# Antibody Fv substitutions at the interface with Cas2

The target is the CRISPR-associated endoribonuclease Cas2 from unclassified Spirochaetota.

Target sequence: MNTWLILYDIRNNKRLRRIAKLMERYGVRVQKSVFEIMCSEKTLEKIRYKSKAILEEEDSLIIIRLCAKCWQKKIQHGVKTDGIGEYKQYIVL

Starting Fv, numbered sequentially along each chain: VH: EVKLVESGGGLVKPGGSLKLSCAASGFSLSKFDPSWVRQTPEKRLEWVATIFARNRDTYSLDSVKGRFTFFRDNARNTLYLQMSSLRSEDTAMYFCSRLNGGNTMDYWGQGTLVTVSS VL: DVLMTQTPLSLPVGLGDQASISCRSSQSLDDDDDENVLEWYLQKPGQSPKLLIYKVSNRLSGVPDRFSGSGSGTDFTLKISRVEAEDLGVYYCFQNHDPPPTFGGGTKLEIK

The predicted pose of the binder on its target:
């Protein structure tokens, strides 16, 4: 069980919506194109498979493994959007 | 016409190795994400791997990881599957297939038979 | 992994009869944007599988309109309104919604 940060820059609106919906199934949106996902490496492999089926050569997707202490020490400015707590309930171990 | 032809199947002992080929014609393999699918003697179909053109990456069954290596030769328009440490449960007809833009397998080869037996 | 269960395993029919094949998934395949939820393949004797239906209900070009797919959630159905001799073979459902992609166990359509 690990914490993953997923960041993306998708150059097409249809593909952007598809990537966002995929990430919403597994994690919590923390910025417009940034998701926090708590899952096993096997589950992350599934997410990568589905993502690669959507992405085109001009798109960018970055996955960063975070330690729990690193994530607890993050500094945030501003307010989060509503609905974030509901999405955490979709992360299944 | 779009066509996929598998070859390289045969009889091999457990622990052995075998290299399969899938020759494509009528389309450029460099622009598609092919897959390997196998059919057991019991007629069960099992997806084995997808080889992504855009990211040059492979997603495969856990049971074949470390034993099967997948690669493509775009100059020869051919997909390869190098199998090693073969087991009896790898006995199957091996198909290659083409994924269209919707990730559906719209074209399949005829298959090549791999038999792993003592 | 998503388990795909097909029923019946064997379906004897008379020519001209209606046939109905069921496919049940171990988890929901529903998604608002799921472009490749459920597919149906036919493998005729001595041939490789061929795609019939994609996205639950869309017929591939050249597939007769006597084939229809339906369903949602965990329950999917392929219907053949008037079975012809060329329809005989083994039908497989297939999901590519939750990797790894998986097939059903197959339904053999045969003449009684």
């Amino acid at each position: 069980m690990n914490t993953w940060l997923i960041l993306y820059d998708i150059r097409n609106n249809k593909r952007l919506r598809r990537i966002a919906k995929l990430m919403e199934r597994y994690g919590v949106r923390v910025q417009k194109s940034v998701f926090e996902i708590m899952c096993s490496e096997k589950t992350l492999e599934k997410i990568r498979y589905k993502s690669k089926a959507i992405l085109e050569e001009e798109d960018s997707l970055i996955i960063i493994r975070l330690c729990a202490k690193c994530w607890q020490k993050k500094i945030q400015h501003g307010v989060k959007t509503d609905g974030i707590g509901e999405y955490k309930q979709y992360i299944v171990l | 016409e779009v066509k996929l032809v598998e070859s390289g199947g045969g009889l091999v002992k457990p622990g052995g190795s075998l290299k399969l080929s899938c020759a494509a014609s009528g389309f450029s393999l460099s622009k598609f994400d092919p897959s390997w699918v196998r059919q057991t003697p019991e007629k069960r179909l099992e997806w084995v791997a997808t080889i992504f053109a855009r990211n040059r990456d492979t997603y495969s069954l856990d049971s074949v990881k470390g034993r099967f290596t997948f690669f493509r030769d775009n100059a020869r328009n051919t997909l390869y599957l190098q199998m090693s440490s073969l087991r009896s449960e790898d006995t199957a007809m091996y198909f290659c297939s083409r994924l269209n833009g919707g990730n559906t397998m719209d074209y399949w080869g005829q298959g090549t038979l791999v038999t792993v037996s003592s | 992994d998503v388990l795909m269960t097909q029923t019946p395993l064997s379906l004897p029919v008379g020519l001209g009869d209606q046939a109905s094949i069921s496919c049940r998934s171990s988890q929901s395949l529903d998604d608002d944007d799921d472009e490749n939820v459920l597919e149906w393949y036919l493998q005729k004797p001595g041939q490789s599988p061929k795609l019939l239906i994609y996205k639950v209900s869309n017929r591939l070009s050249g597939v007769p309109d006597r084939f229809s797919g339906s369903g949602s959630g965990t329950d999917f159905t392929l219907k053949i309104s008037r079975v012809e001799a060329e329809d005989l073979g083994v039908y497989y459902c297939f999901q590519n919604h939750d990797p790894p992609p998986t097939f059903g166990g197959g339904t053999k359509l045969e003449i009684k």

All structures and binding effects are predicted by computation, and none is measured experimentally.

## The light-chain loops and their heavy-chain neighbours

Round 1 introduces light-chain Asp32Phe in CDR-L1, with His97Tyr and Pro99Ile in CDR-L3. The original contacts are unknown because the starting Fv cannot be placed reliably. The thing to know about these substitutions is that they are predicted to strengthen the interaction, and the variant becomes the current lead. Light-chain Phe32 rests against target Lys21, Leu22 and Arg25. Light-chain Tyr97 hydrogen-bonds to target Arg25 and lies against Lys50, while light-chain Ile99 meets target Lys46 and Tyr49. Covering the aliphatic stems of basic side chains plausibly helps, although the credit is shared.

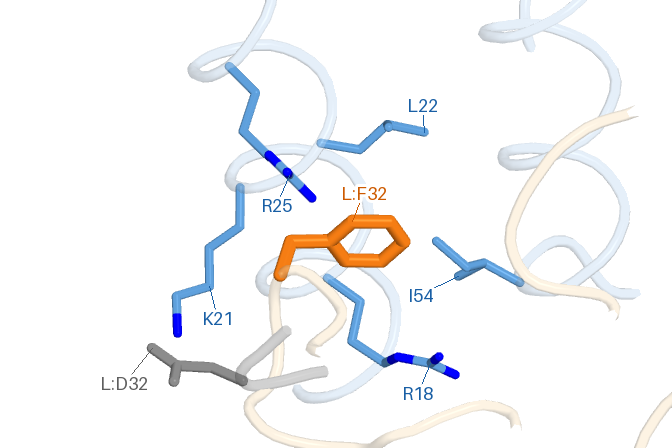
Light-chain Asp32Phe near target Arg18, Lys21, Leu22 and Arg25, with the old binder superposed on the new pose (old side chain gray, new orange, target blue). Throughout, dashed lines are the polar contacts of just the one model drawn; the text follows the consensus of the predictions, so the two can differ.

Round 2 pairs heavy-chain Phe32Tyr, at a position without lasting contact, with light-chain Asp31Asn, whose aspartate forms a salt bridge with target Arg18. The binder is expected to bind about as tightly, so the lead stands. The tyrosine remains unengaged and the asparagine only grazes target Arg25, suggesting that the bridge is dispensable.

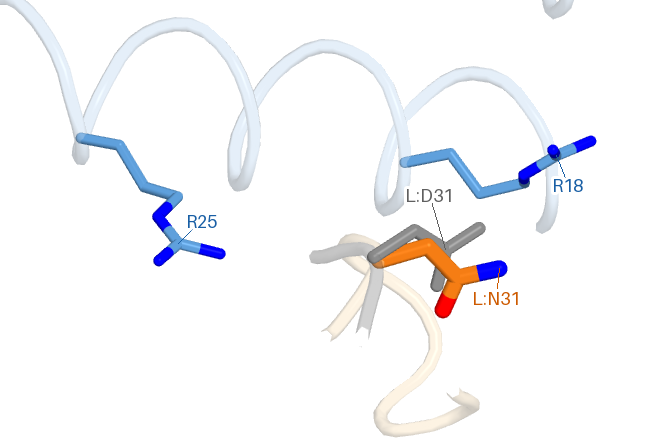
Light-chain Asp31Asn near target Arg18 and Arg25.

Round 3 makes light-chain Asn96Tyr and Asp98Ser. The asparagine hydrogen-bonds to target Tyr49 and lies against it, and the aspartate bridges target Lys46 and Lys50. In terms of binding, the pair presumably makes the Fv far inferior to the current lead. No reliable complex emerges. Lost charge pairing or crowding by the new ring could be responsible.

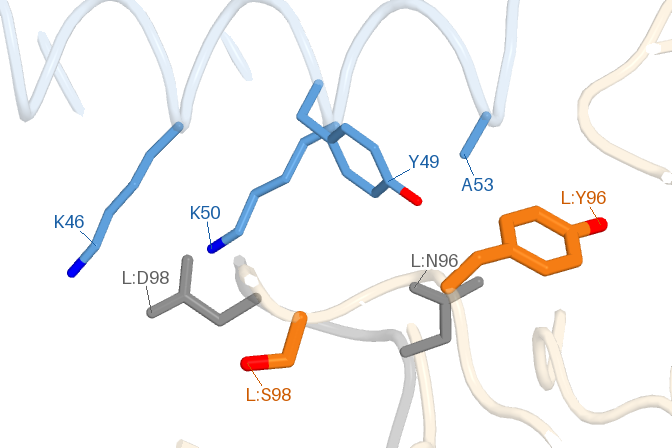
Light-chain Asn96Tyr and Asp98Ser near target Lys46, Tyr49 and Lys50.

Round 4 combines heavy-chain Asn55Phe, where the asparagine brushes target Lys52, with light-chain Phe32Leu and Tyr97Phe, where both existing rings engage target Arg25. The variant likely ranks alongside the current lead and is not kept. Heavy-chain Phe55 lies against target Lys52 and Leu55, and nearby residues gain polar contacts. Light-chain Leu32 merely grazes target Lys21, and light-chain Phe97 trades the target Arg25 hydrogen bond for a backbone one with Lys50. Gains and losses may cancel.

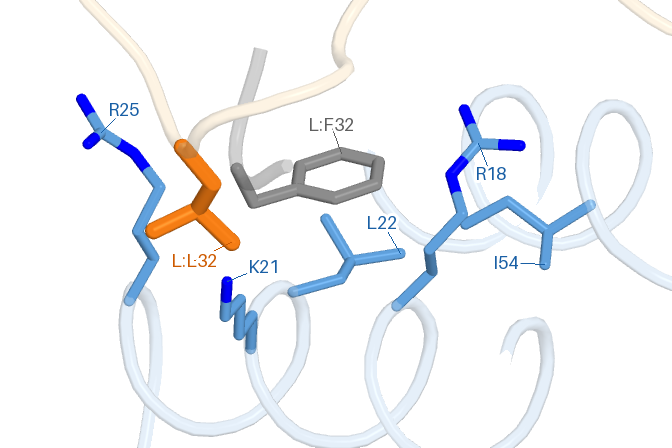
Light-chain Phe32Leu near target Lys21, Leu22 and Arg25.

Round 5 tests light-chain Asp30Ser, replacing an acid that skims target Arg25. The substitution is predicted to leave the interaction essentially alone, and the lead stays. The serine has no lasting contact, consistent with a peripheral position.

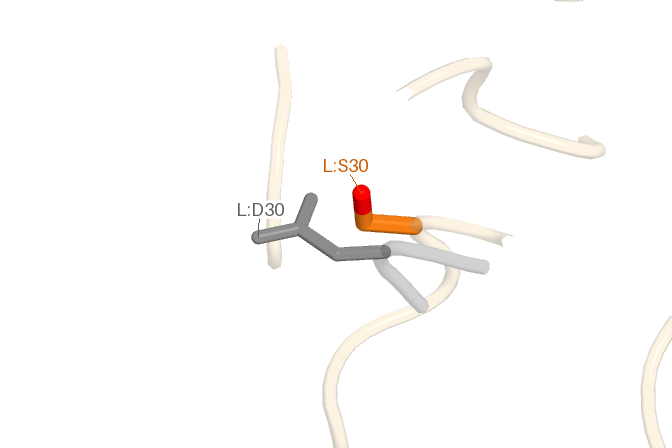
Light-chain Asp30Ser, with no target residue close enough to draw.

## CDR-H2 and the flanking light-chain contacts

Round 6 makes heavy-chain Asn55Ser and Tyr59Lys with light-chain Ile99Thr. The asparagine brushes target Lys52, the tyrosine covers target Glu45, Tyr49 and Lys52, and the isoleucine meets target Lys46 and Tyr49. The binder is expected to bind far less tightly, and its placement becomes uncertain. Reduced packing around target Tyr49 and a new positive charge near Lys52 are plausible causes.

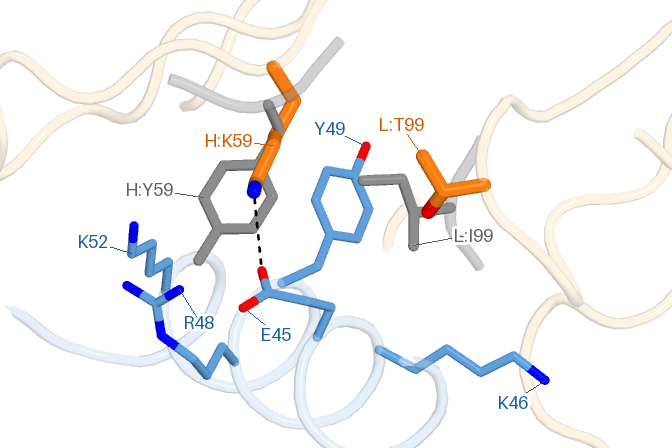
Heavy-chain Tyr59Lys and light-chain Ile99Thr near target Glu45, Lys46, Tyr49 and Lys52.

Round 7 replaces the same asparagine beside target Lys52 through heavy-chain Asn55Asp, adding heavy-chain Thr58Ile at an unengaged position. These presumably make the binder superior to the current lead, and both are carried forward. The aspartate forms a salt bridge with target Lys52, while the isoleucine stays out of contact. Charge pairing is the likelier explanation, although neither substitution is tested alone.

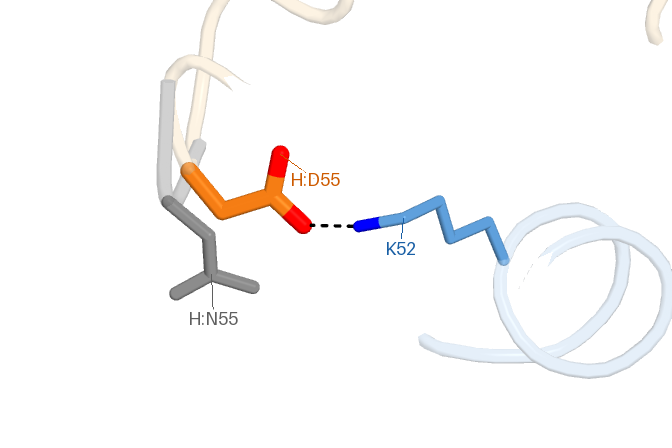
Heavy-chain Asn55Asp near target Lys52.

Round 8 introduces heavy-chain Tyr59Ser and light-chain Ile99Ser, both replacing residues against target Tyr49, plus light-chain Phe32Tyr over target Lys21, Leu22 and Arg25. The variant likely ranks below the current lead. Both serines still reach target Tyr49 and backbone hydrogen bonds appear, but light-chain Asp31 loses its bridge to target Arg18. The small serines probably bury less surface.

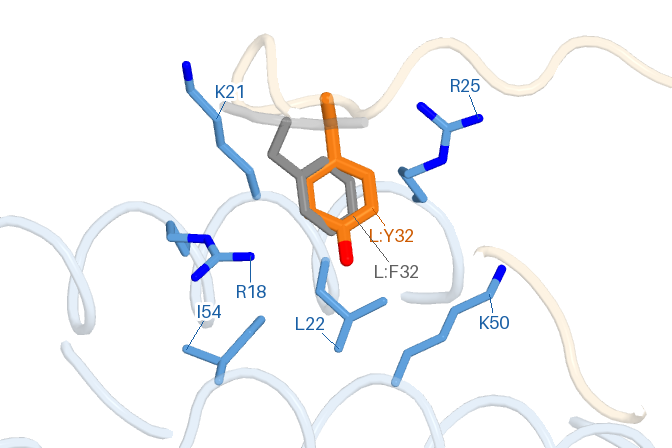
Light-chain Phe32Tyr near target Lys21, Leu22 and Arg25.

Round 9 pairs heavy-chain Phe52Ser, removing a ring from target Tyr49 and Lys52, with light-chain Asn36Thr at a noncontacting position. The predicted interaction is about as strong, and the lead is retained. The serine scarcely reaches target Lys52, heavy-chain Asp55 and Asp57 shift to target Arg48, and light-chain Asp31 bridges target Arg25. This rearrangement may offset the lost packing.

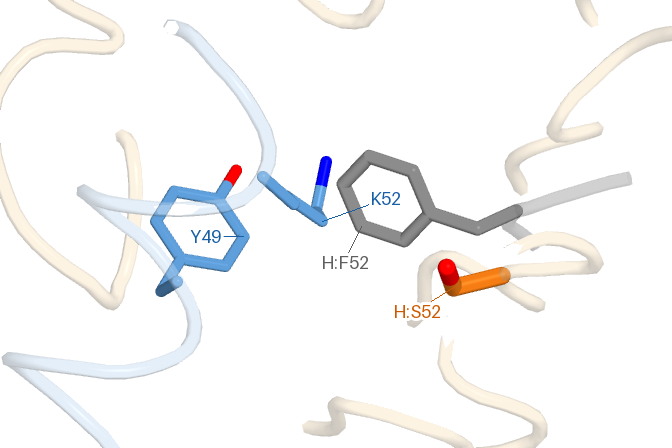
Heavy-chain Phe52Ser near target Tyr49 and Lys52.

Round 10 repeats light-chain Phe32Tyr over target Lys21, Leu22 and Arg25, with heavy-chain Pro34Met and light-chain Asn36Asp at unengaged positions. The binder is expected to bind about as tightly, and nothing is adopted. The tyrosine adds contact with target Arg18 and a hydrogen bond to Arg25, while the other two remain unengaged. Either aromatic ring appears to suit this patch.

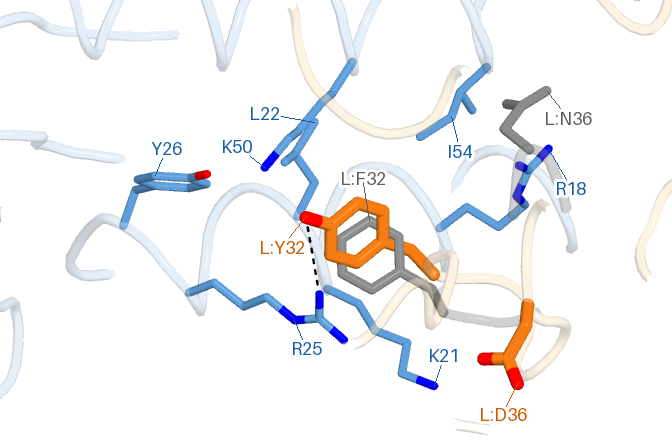
Light-chain Phe32Tyr and Asn36Asp near target Arg18, Lys21, Leu22 and Arg25.

Round 11 makes heavy-chain Phe52Ile and Asp55Tyr, replacing the ring against target Tyr49 and Lys52 and the acid paired with Lys52. The pair presumably makes the binder inferior to the current lead. Both new side chains only graze target Lys52, although heavy-chain Tyr59 gains a hydrogen bond to it. Losing ring and charge together may cost more than losing the ring, as in round 9.

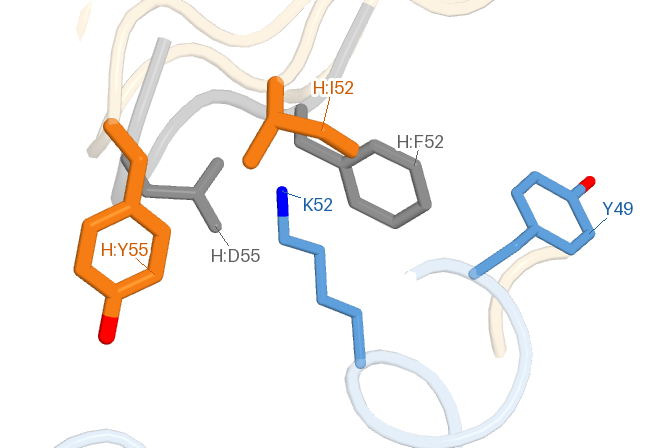
Heavy-chain Phe52Ile and Asp55Tyr near target Tyr49 and Lys52.

## The CDR-L1 rim and the surroundings of target Tyr49

Round 12 tests light-chain Glu35Trp, replacing an acid paired with target Lys14. The variant likely ranks alongside the current lead and is set aside. The tryptophan lies against target Lys50 and Ile54, but light-chain Asp31 and Asp98 lose their respective bridges to target Arg18 and Lys50. New packing seems to balance lost charge pairing.

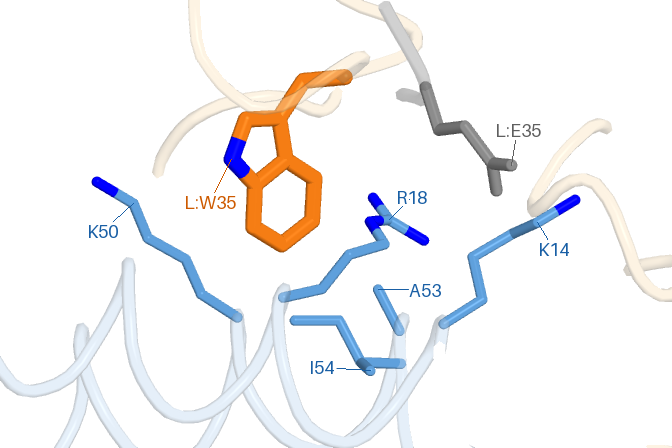
Light-chain Glu35Trp near target Lys14, Arg18, Lys50 and Ile54.

Round 13 tests light-chain Pro101Asn, where the proline just reaches target Tyr49. The thing to know about this substitution is that it strengthens the modelled interaction, giving a new lead. The asparagine hydrogen-bonds to target Tyr49, whose bond with light-chain Asn96 becomes a backbone one, and light-chain Ile99 extends to target Glu45. An amide probably suits this tyrosine because it can donate a hydrogen bond, as proline cannot.

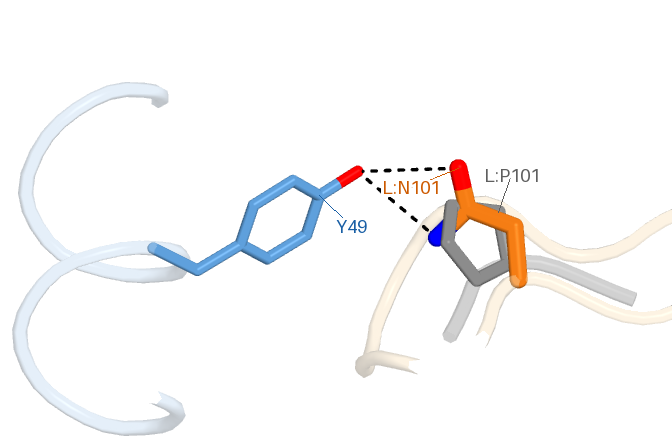
Light-chain Pro101Asn near target Tyr49.

Round 14 makes light-chain Asp30Trp, Asp98Ser and Ile99Trp. The outgoing residues respectively skim target Arg25, bridge Lys46 and Lys50, and cover Glu45, Lys46 and Tyr49. The binder is expected to bind far less tightly. Light-chain Trp30 finds no lasting partner, light-chain Trp99 extends to target Lys42, and the serine forms no salt bridges. As in round 3, suspicion falls on losing light-chain Asp98, though neither round isolates it.

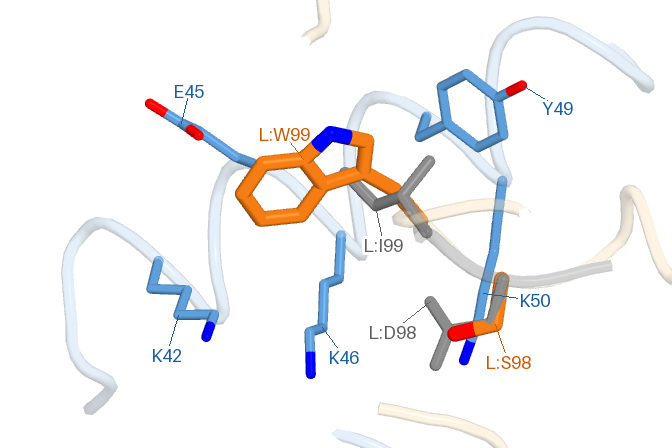
Light-chain Asp98Ser and Ile99Trp near target Lys42, Lys46, Tyr49 and Lys50.

Round 15 combines heavy-chain Phe52Ile and Tyr59Gln, replacing rings against target Tyr49 and Lys52, with light-chain Asp30Val at the edge of target Arg25. These presumably make the binder far inferior to the current lead. The complex cannot be modelled dependably, perhaps because both rings are stripped from one patch.

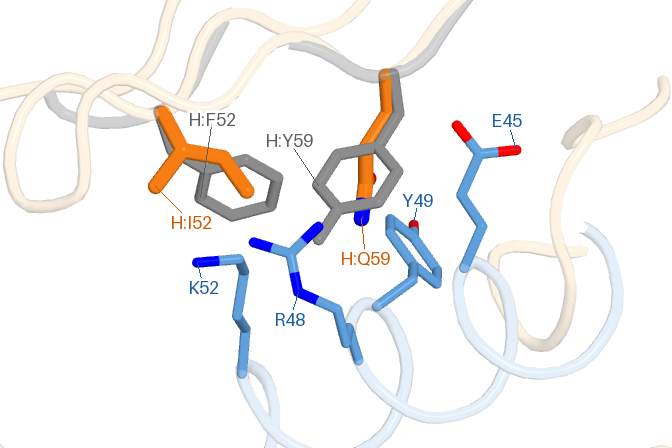
Heavy-chain Phe52Ile and Tyr59Gln, superposed on the earlier pose near target Glu45, Tyr49 and Lys52.

Round 16 introduces heavy-chain Ser28Asp with light-chain Asp33Gly and Asp34Gly. Only light-chain Asp33 has lasting contacts, bridging target Arg17 and lying against Arg18. The variant likely ranks above the current lead and replaces it. Light-chain Gly33 grazes target Arg18 and the other new residues stay unengaged, but that arginine gains a backbone hydrogen bond with light-chain Asp31 and packing from light-chain Phe32. Glycine may let the loop settle closer, though the contacts do not establish the cause.

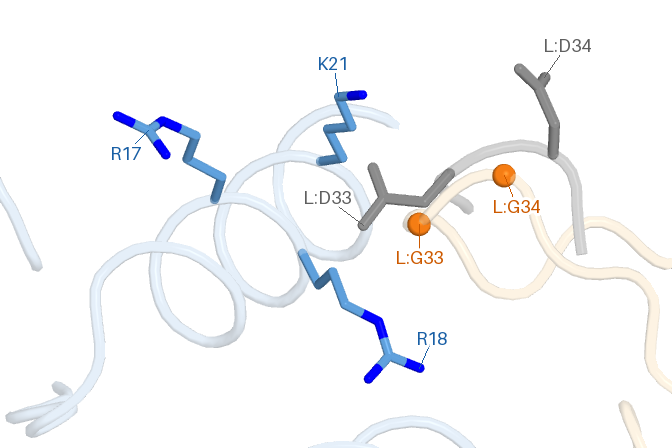
Light-chain Asp33Gly and Asp34Gly near target Arg17, Arg18 and Lys21.

## The assembled interface

The best design, predicted to bind far better than the start, carries heavy-chain Ser28Asp, Asn55Asp and Thr58Ile with light-chain Asp32Phe, Asp33Gly, Asp34Gly, His97Tyr, Pro99Ile and Pro101Asn.

Final sequence: VH: EVKLVESGGGLVKPGGSLKLSCAASGFDLSKFDPSWVRQTPEKRLEWVATIFARDRDIYSLDSVKGRFTFFRDNARNTLYLQMSSLRSEDTAMYFCSRLNGGNTMDYWGQGTLVTVSS VL: DVLMTQTPLSLPVGLGDQASISCRSSQSLDDFGGENVLEWYLQKPGQSPKLLIYKVSNRLSGVPDRFSGSGSGTDFTLKISRVEAEDLGVYYCFQNYDIPNTFGGGTKLEIK

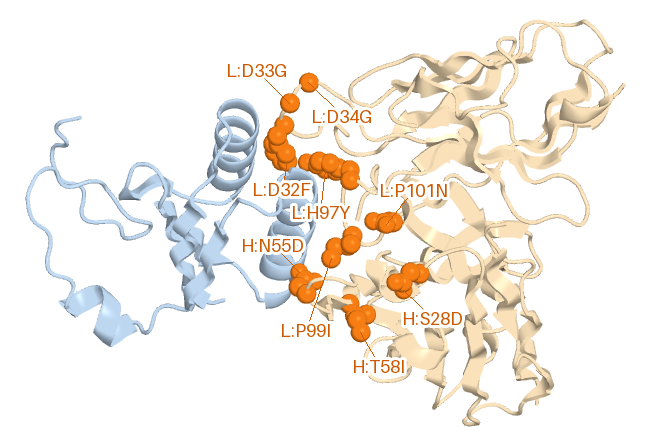
The final complex, with target pale blue, binder pale orange and side chains differing from the start as orange spheres.

The predictions favor a binder that surrounds target Tyr49 and offers acids to the basic helical surface around it. Packing comes from heavy-chain Phe52 and Tyr59 and light-chain Ile99, and hydrogen bonds from light-chain Asn96 and Asn101. Aspartate is favored at light-chain 98, facing target Lys46 and Lys50, and at heavy-chain 55, facing target Lys52. Aromatic rings at light-chain 32 and 97 suit the region around target Arg25, possibly helped by glycines at light-chain 33 and 34.

The predictions disfavor combinations that remove light-chain Asp98, replace heavy-chain Tyr59 with a nonaromatic residue, make light-chain 99 small and polar, or discard heavy-chain Phe52 and Asp55 together. The acids of CDR-L1 appear much more expendable.